# Minibinder design against the toxin RelE

This site on RelE, a toxin from Erysipelotrichales, mixes nonpolar side chains with charged and polar ones across a helix, a short strand and nearby loops. A binder has to cover the greasy surface without cutting polar groups off from water and leaving them unpaired.

Target sequence: MNWDYVLTEEAKKDFKKMDGTQKQIVLAMLEKLRINPLPKFKGGYGIPLGNDTTTGNLSTYLKLKARGFGIRIVYELIEEDGISKVIVIGMREDKKVYKQAVKRIRQQKAD

Starting minibinder, 72 residues: QKLSKEEFERRLKIMEKLSKFLERRARKRGRASRRDRKLLYYLRMALKFAESDEEAFKKYFNKVLDFIMEDE

Backbone model:
């Protein structure tokens, strides 16, 4: 299976704000999306976001965590196309990253 | 399971730059943390084998990635 990723314009801006070490950690995390973006229960690296009514419905989205480095990546897996669409790259708590992802997803669907 | 030239060069560049930034951080702080020392070990092993042993390079690259994305 050939997997790849693309960044939204907002995710590109998130990446550009990071320092050199953070950028390389993010690039390494994104390589996992080229290797296997499936959810962990299917043998991939993705952590499903699930239905969380307090932060919005993210049931079709997944995340990667670099817990020791404080970095989170939220992505949508478009399995039919073999593409992971990166929505957020954040340096914050899981809850704040979730809220940012919901906001961006809603904005994309409104446009 | 062979890496394309693009995949190899991309991974190599990530490993080289990350190693450089972590070493610089250690010098600035006067020491490397235990986490950074472990990560540097895997990075240095990946770089050591990059030109001579693709399977070892891939192995240590995966150890770098797994270490970075530990859930605990």
């Amino acid at each position: 299976m050939n997997w790849d990723y693309v960044l939204t314009e907002e995710a590109k801006k998130d990446f550009k704000k990071m320092d050199g070490t953070q950028k390389q950690i993010v690039l390494a995390m994104l390589e996992k999306l080229r290797i296997n973006p499936l959810p962990k229960f299917k043998g991939g690296y993705g952590i499903p976001l699930g239905n969380d009514t307090t932060t919005g419905n993210l049931s079709t989205y997944l995340k990667l965590k670099a817990r020791g480095f404080g970095i989170r990546i939220v992505y949508e897996l478009i399995e039919e196309d073999g593409i992971s669409k990166v929505i957020v790259i954040g340096m914050r708590e899981d809850k704040k990253v979730y809220k940012q992802a919901v906001k961006r997803i809603r904005q994309q669907k409104a446009d | 399971q062979k890496l394309s030239k693009e995949e190899f060069e991309r991974r190599l560049k990530i490993m080289e730059k990350l190693s450089k930034f972590l070493e610089r951080r250690a010098r600035k702080r006067g020491r490397a943390s235990r986490r950074d020392r472990k990560l540097l070990y895997y990075l240095r092993m990946a770089l050591k084998f990059a030109e001579s042993d693709e399977e070892a390079f891939k192995k240590y690259f995966n150890k770098v990635l797994d270490f970075i994305m530990e859930d605990e």

All structures and binding effects here come from computer models, not measurements. Mutations are always in the binder, and each trial builds on the running best.

1. On this prediction, L65A/M69H/D71I would make binding far weaker. Beforehand, binder Leu65 rests on target Ala28 and Lys32, binder Met69 on target Met29, Lys32 and Leu64, and binder Asp71 pairs with target Lys40. The variant cannot be placed reliably. Lost nonpolar bulk at 65 and added polarity at 69 are plausible causes. The starting design stays.

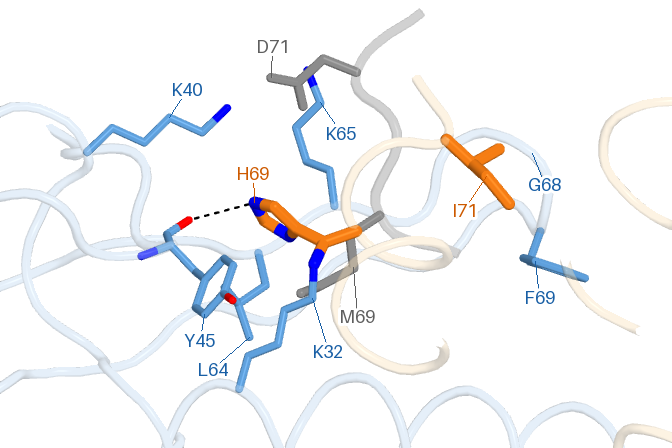
M69H/D71I near target Lys32, Lys40, Tyr45, Leu64 and Phe69, with old side chains gray, new ones orange and target residues blue. These views use one predicted model apiece and draw its polar contacts as dashes; the description keeps to bonds found in a majority of the models.

2. After M69L, the binder is predicted to hold the target far more loosely than the running best does. No dependable pose remains. Flexible, unbranched methionine may fit among target Met29, Lys32 and Leu64 in a way that branched leucine cannot, although both are hydrophobic. Binder Met69 stays.

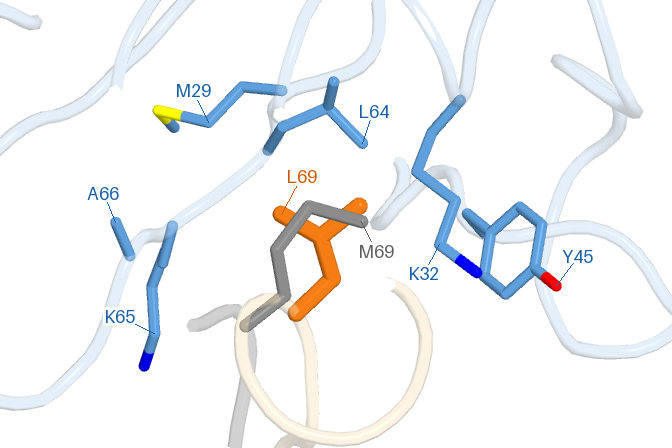
M69L beside target Met29, Lys32, Tyr45 and Leu64.

3. The modelled interface for I14L/K17Q/E72D is likely far worse than that of the running best. Originally, binder Ile14 covers target Leu27, Ala28 and Glu31, binder Lys17 lies against target Gln24, and binder Glu72 grazes target Arg67. The variant's placement is too uncertain to show which mutation matters, and all are dropped.

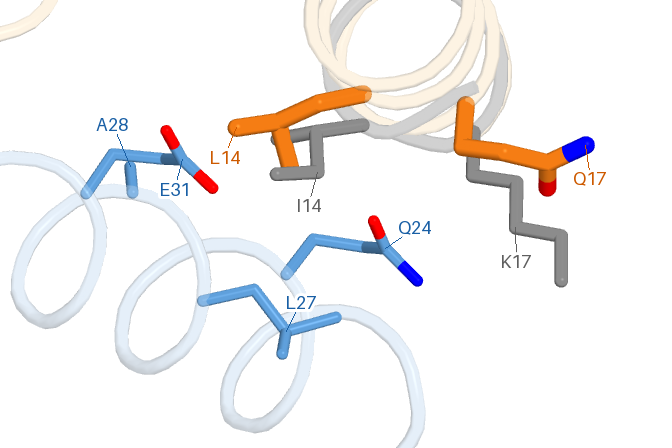
I14L/K17Q with target Gln24, Leu27, Ala28 and Glu31.

4. For F21E, the computed effect on binding is favorable. Binder Phe21 touches target Gly20, Thr21 and Gln24, and glutamate keeps the first two contacts. This fairly polar end of the target helix probably suits a carboxylate better than a large aromatic ring. F21E is carried forward.

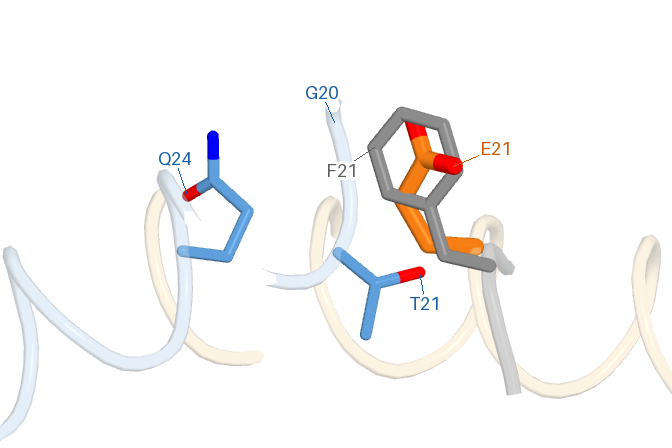
F21E beside target Gly20, Thr21 and Gln24.

5. The I14L/R25L/R35Y variant shows improved predicted binding. Binder Leu14 keeps target Leu27 and Ala28 while trading Glu31 for Gln24. Binder position 25 loses a marginal contact with target Thr21. Binder Tyr35 lies on target Gly68 and Phe69, giving up arginine's hydrogen bond to the Gly68 backbone. Elsewhere, binder Glu21 gains a hydrogen bond to target Thr21, and binder Ile68 and Glu70 bond backbone to backbone with target Arg67 and Lys65, respectively. These bonds may outweigh the lost packing of binder Arg10 against target Glu31. All three mutations are kept, their separate contributions unknown.

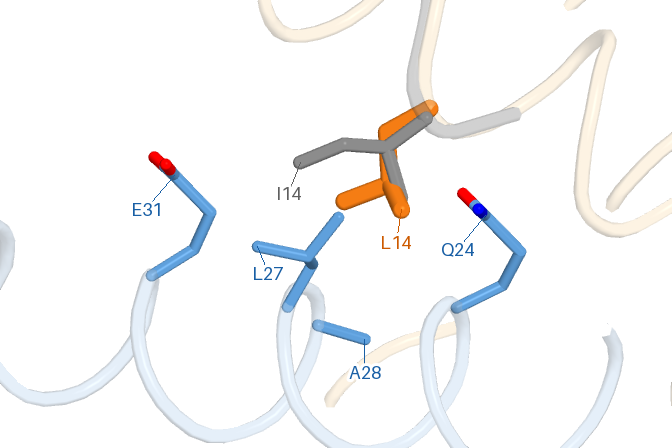
I14L with target Gln24, Leu27, Ala28 and Glu31.

6. Incorporating K17F is expected to reduce affinity sharply. Binder Lys17 lies along target Gln24, whereas the variant finds no convincing pose. A rigid ring may be a poor substitute for a flexible, charged chain beside this amide. The lysine stays.

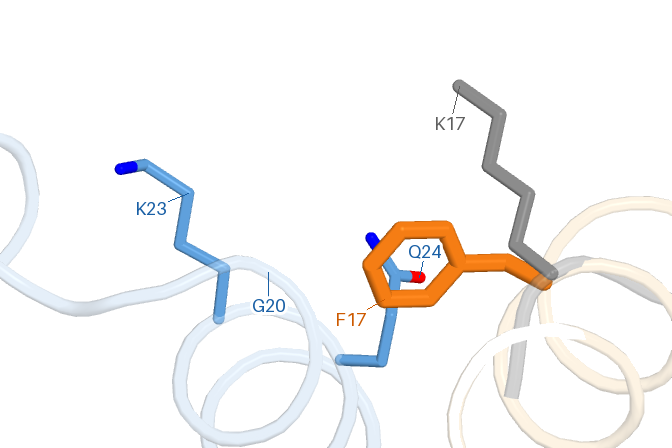
K17F laid onto the earlier design's pose, near target Gly20, Lys23 and Gln24.

7. E21D/L22E would, by prediction, make binding much weaker. The model cannot settle on a placement. Aspartate may be too short to keep binder Glu21's hydrogen bond to target Thr21, while L22E puts a charge where leucine brushes target Thr21 and Phe69. Neither is kept.

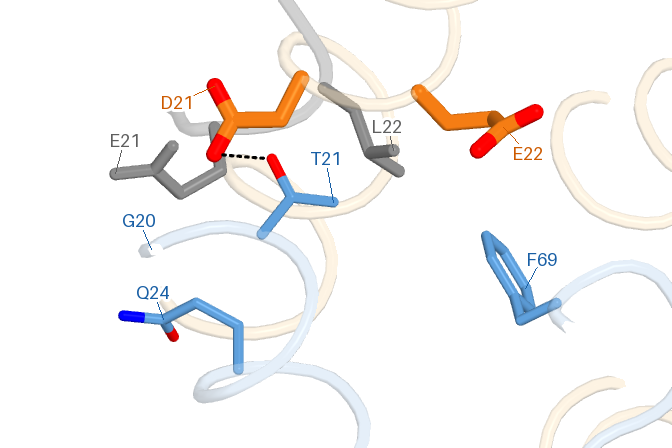
E21D/L22E with target Gly20, Thr21, Gln24 and Phe69.

8. After R10F/L18A, the binder's modelled grip is far looser, and its pose is unresolved. Phenylalanine cannot replace binder Arg10's salt bridge to target Glu31, and alanine lacks the reach of binder Leu18 toward target Gln24 and Ile25. Either loss could matter. The running best is unchanged.

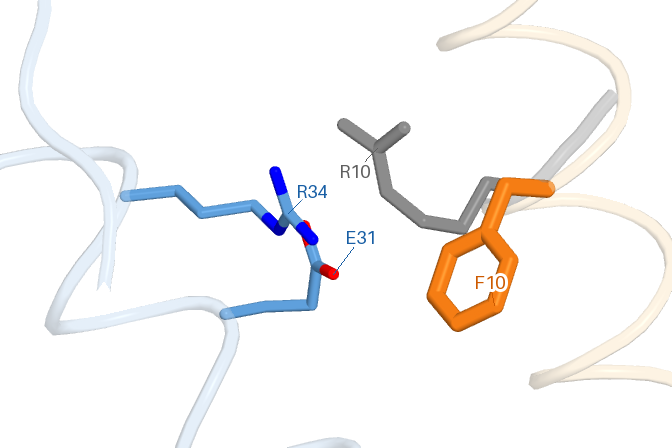
R10F laid onto the earlier design's pose, beside target Glu31 and Arg34.

9. The computed interface for L14I/F61L/I68V is likely far worse than that of the running best. The mutations reshape binder Leu14, shrink binder Phe61 beside target Glu31, and shorten binder Ile68 over target Ile25 and Ala66. Poorer filling of the interface is a reasonable inference, though no trustworthy pose confirms it. The set is dropped.

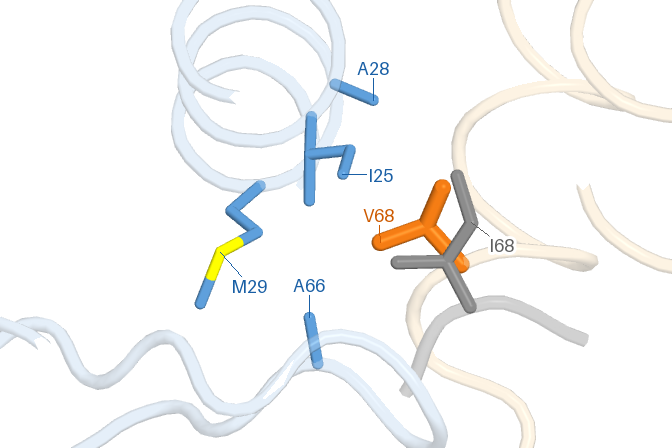
I68V with target Ile25, Ala28, Met29 and Ala66.

10. For D36E/D71L, the predicted effect on binding is favorable. Binder position 71 exchanges its salt bridge with target Lys40 for a backbone hydrogen bond to it and packing against target Lys40 and Tyr45. Binder Asp66 and Met69 also reach that tyrosine, and binder Leu65 meets target Glu31. Binder position 36 loses its faint contact with target Phe69. The gain may come from covering the tyrosine ring and the lysine's hydrocarbon stem, but neither mutation is tested alone. Both are carried forward.

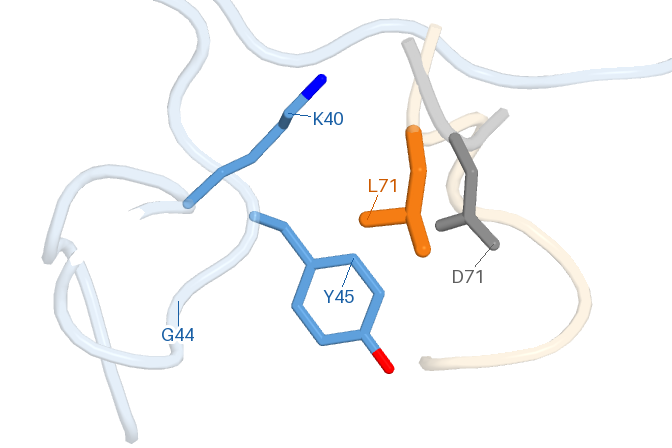
D71L beside target Lys40, Gly44 and Tyr45.

11. The E21Q/Y35N/F67L variant shows greatly reduced binding in the model. Binder Gln21 still touches target Gly20 and Thr21 but lacks the hydrogen bond. Binder Tyr35, which by now covers target Arg67, Gly68 and Phe69 and bonds to the Arg67 backbone, gives way to an asparagine with no lasting contact. Binder position 67 loses a glancing contact with target Arg67. Binder Leu39 meets target Phe69, apparently without compensating, and nothing is kept.

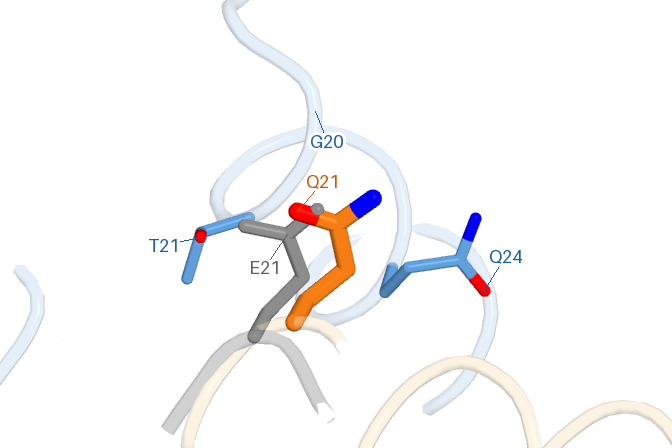
E21Q with target Gly20, Thr21 and Gln24.

12. Incorporating K13A/F67V is predicted to lower affinity greatly. Direct contacts explain little: binder Lys13 has no stable target partner, binder Phe67 only skims target Arg67, and neither replacement engages. Binder Tyr35 loses its hold on target Arg67, and binder Leu65 leaves target Glu31, suggesting an indirect effect on the binder's shape. Both mutations are dropped.

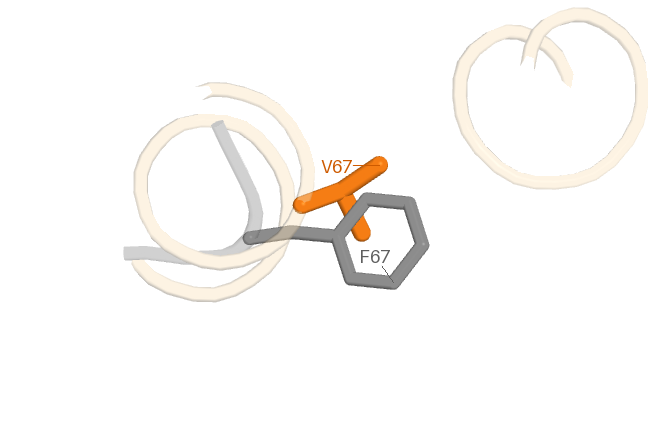
F67V, with no target residue close enough to draw.

13. On this prediction, E21K/F61Y/I68M would make binding far weaker. The pose shifts, and binder Lys21 contacts target Phe69 instead of Gly20 and Thr21. Binder position 61 leaves target Ile35, its partner in the running best, and only grazes Ala28. Binder Met68 keeps its backbone bond but moves from target Ile25 and Ala66 to Phe69. Binder Arg10 also loses its salt bridge. New loop contacts seem not to repay the losses along the target helix, and the running best stands.

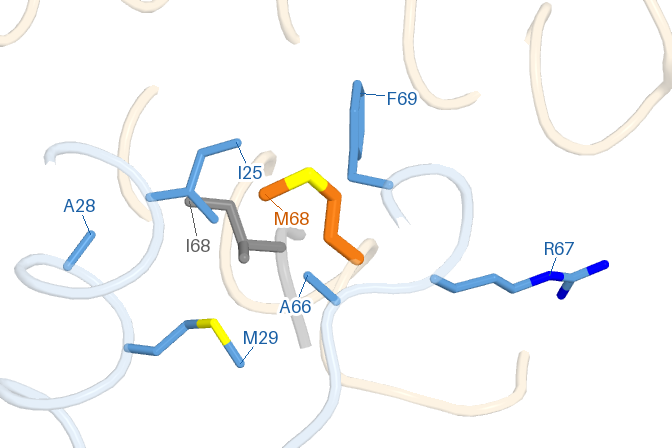
I68M with target Ile25, Ala66, Arg67 and Phe69.

14. After E70G, the binder is expected to hold on more loosely than the running best does. Binder Glu70 makes a salt bridge and a backbone hydrogen bond with target Lys65, and lies against both it and target Arg67. Glycine only brushes the arginine. Removing the charge and loosening the backbone probably both contribute, so the glutamate stays.

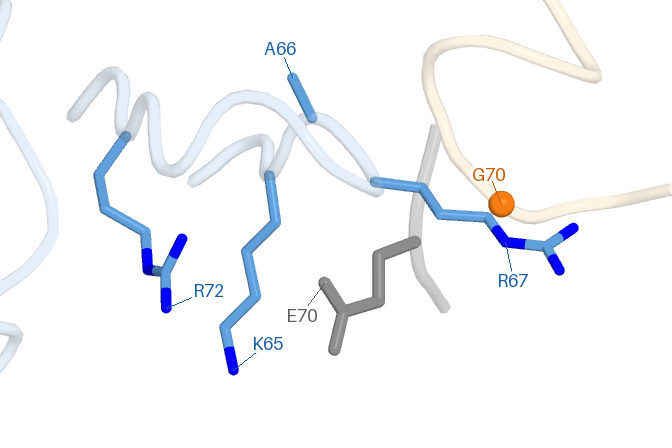
E70G beside target Lys65, Ala66, Arg67 and Arg72.

15. The predicted interface for L14I/L18M/L71M is likely far worse than that of the running best. Binder Ile14 trades target Gln24 for Glu31, while binder Met18 retains target Gln24 and Ile25. Binder Met71 loses target Tyr45 and scarcely reaches Lys40, and binder Glu21 loses its hydrogen bond. Weaker anchoring at these two spots may explain the result. None is kept.

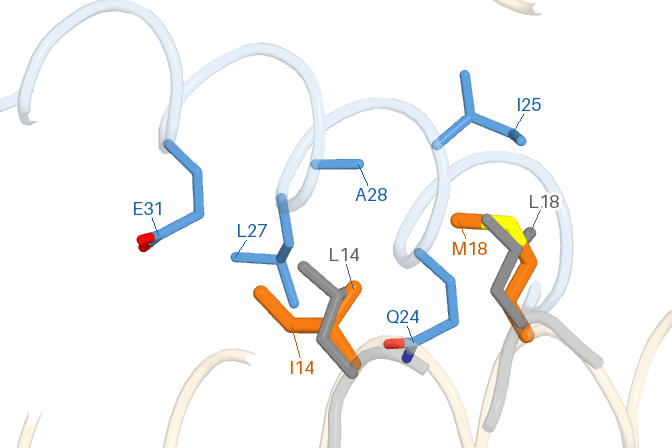
L14I/L18M with target Gln24, Ile25, Leu27, Ala28 and Glu31.

16. For R10L/Y35V, the computed effect on binding is strongly unfavorable. Binder Leu10 still touches target Glu31 and removes a like charge near target Arg34, but forfeits the salt bridge. Binder Val35 keeps target Gly68 and Phe69 yet loses both packing and hydrogen bonding with Arg67. Nonpolar contact alone appears insufficient at one or both positions, and the pair is dropped.

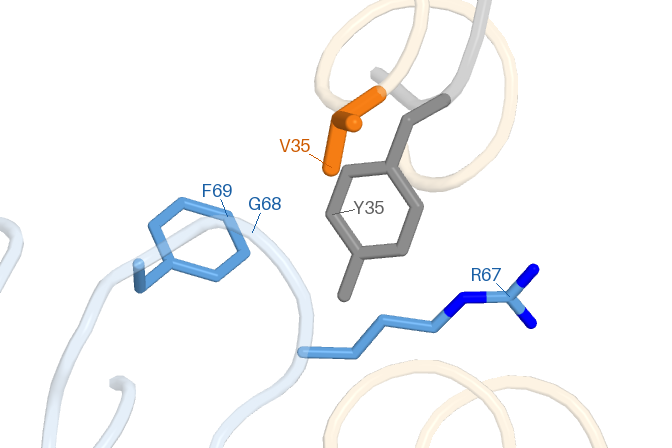
Y35V beside target Arg67, Gly68 and Phe69.

The overall best design comes from trial 10. It carries I14L/F21E/R25L/R35Y/D36E/D71L and is predicted to bind far better than the start, with a confidently modelled interface.

Final sequence: QKLSKEEFERRLKLMEKLSKELERLARKRGRASRYERKLLYYLRMALKFAESDEEAFKKYFNKVLDFIMELE

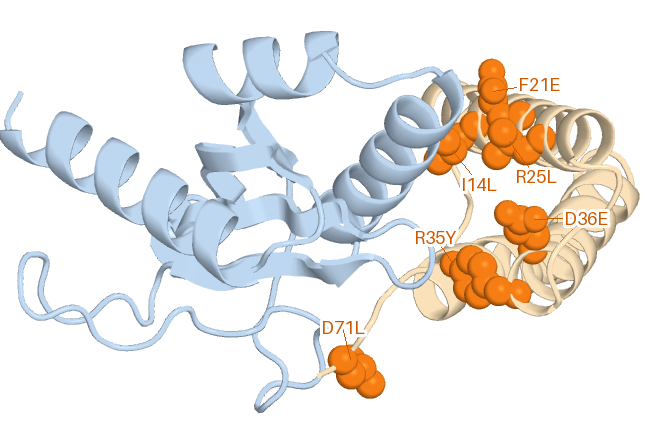
The final complex, with the target pale blue, the binder pale orange and side chains that differ from the start as orange spheres.

Along the target helix, the predictions favor nonpolar packing flanked by polar anchors. Binder Leu14, Leu18, Phe61, Leu65 and Ile68 supply the packing, while binder Glu21 bonds to target Thr21 and binder Arg10 pairs with target Glu31. At the target's strand and loops, they favor binder Tyr35 over target Arg67 to Phe69, and a tail that makes backbone hydrogen bonds, with flexible methionine at 69, an acid at 70 and leucine at 71.

Single mutations support binder Lys17, Glu21, Met69 and Glu70, whereas the other preferences rest on combined changes. The predictions argue against phenylalanine at 17 or 21, leucine at 69 and glycine at 70, and more tentatively against shrinking the packing residues, binder Tyr35 or even the peripheral binder Phe67.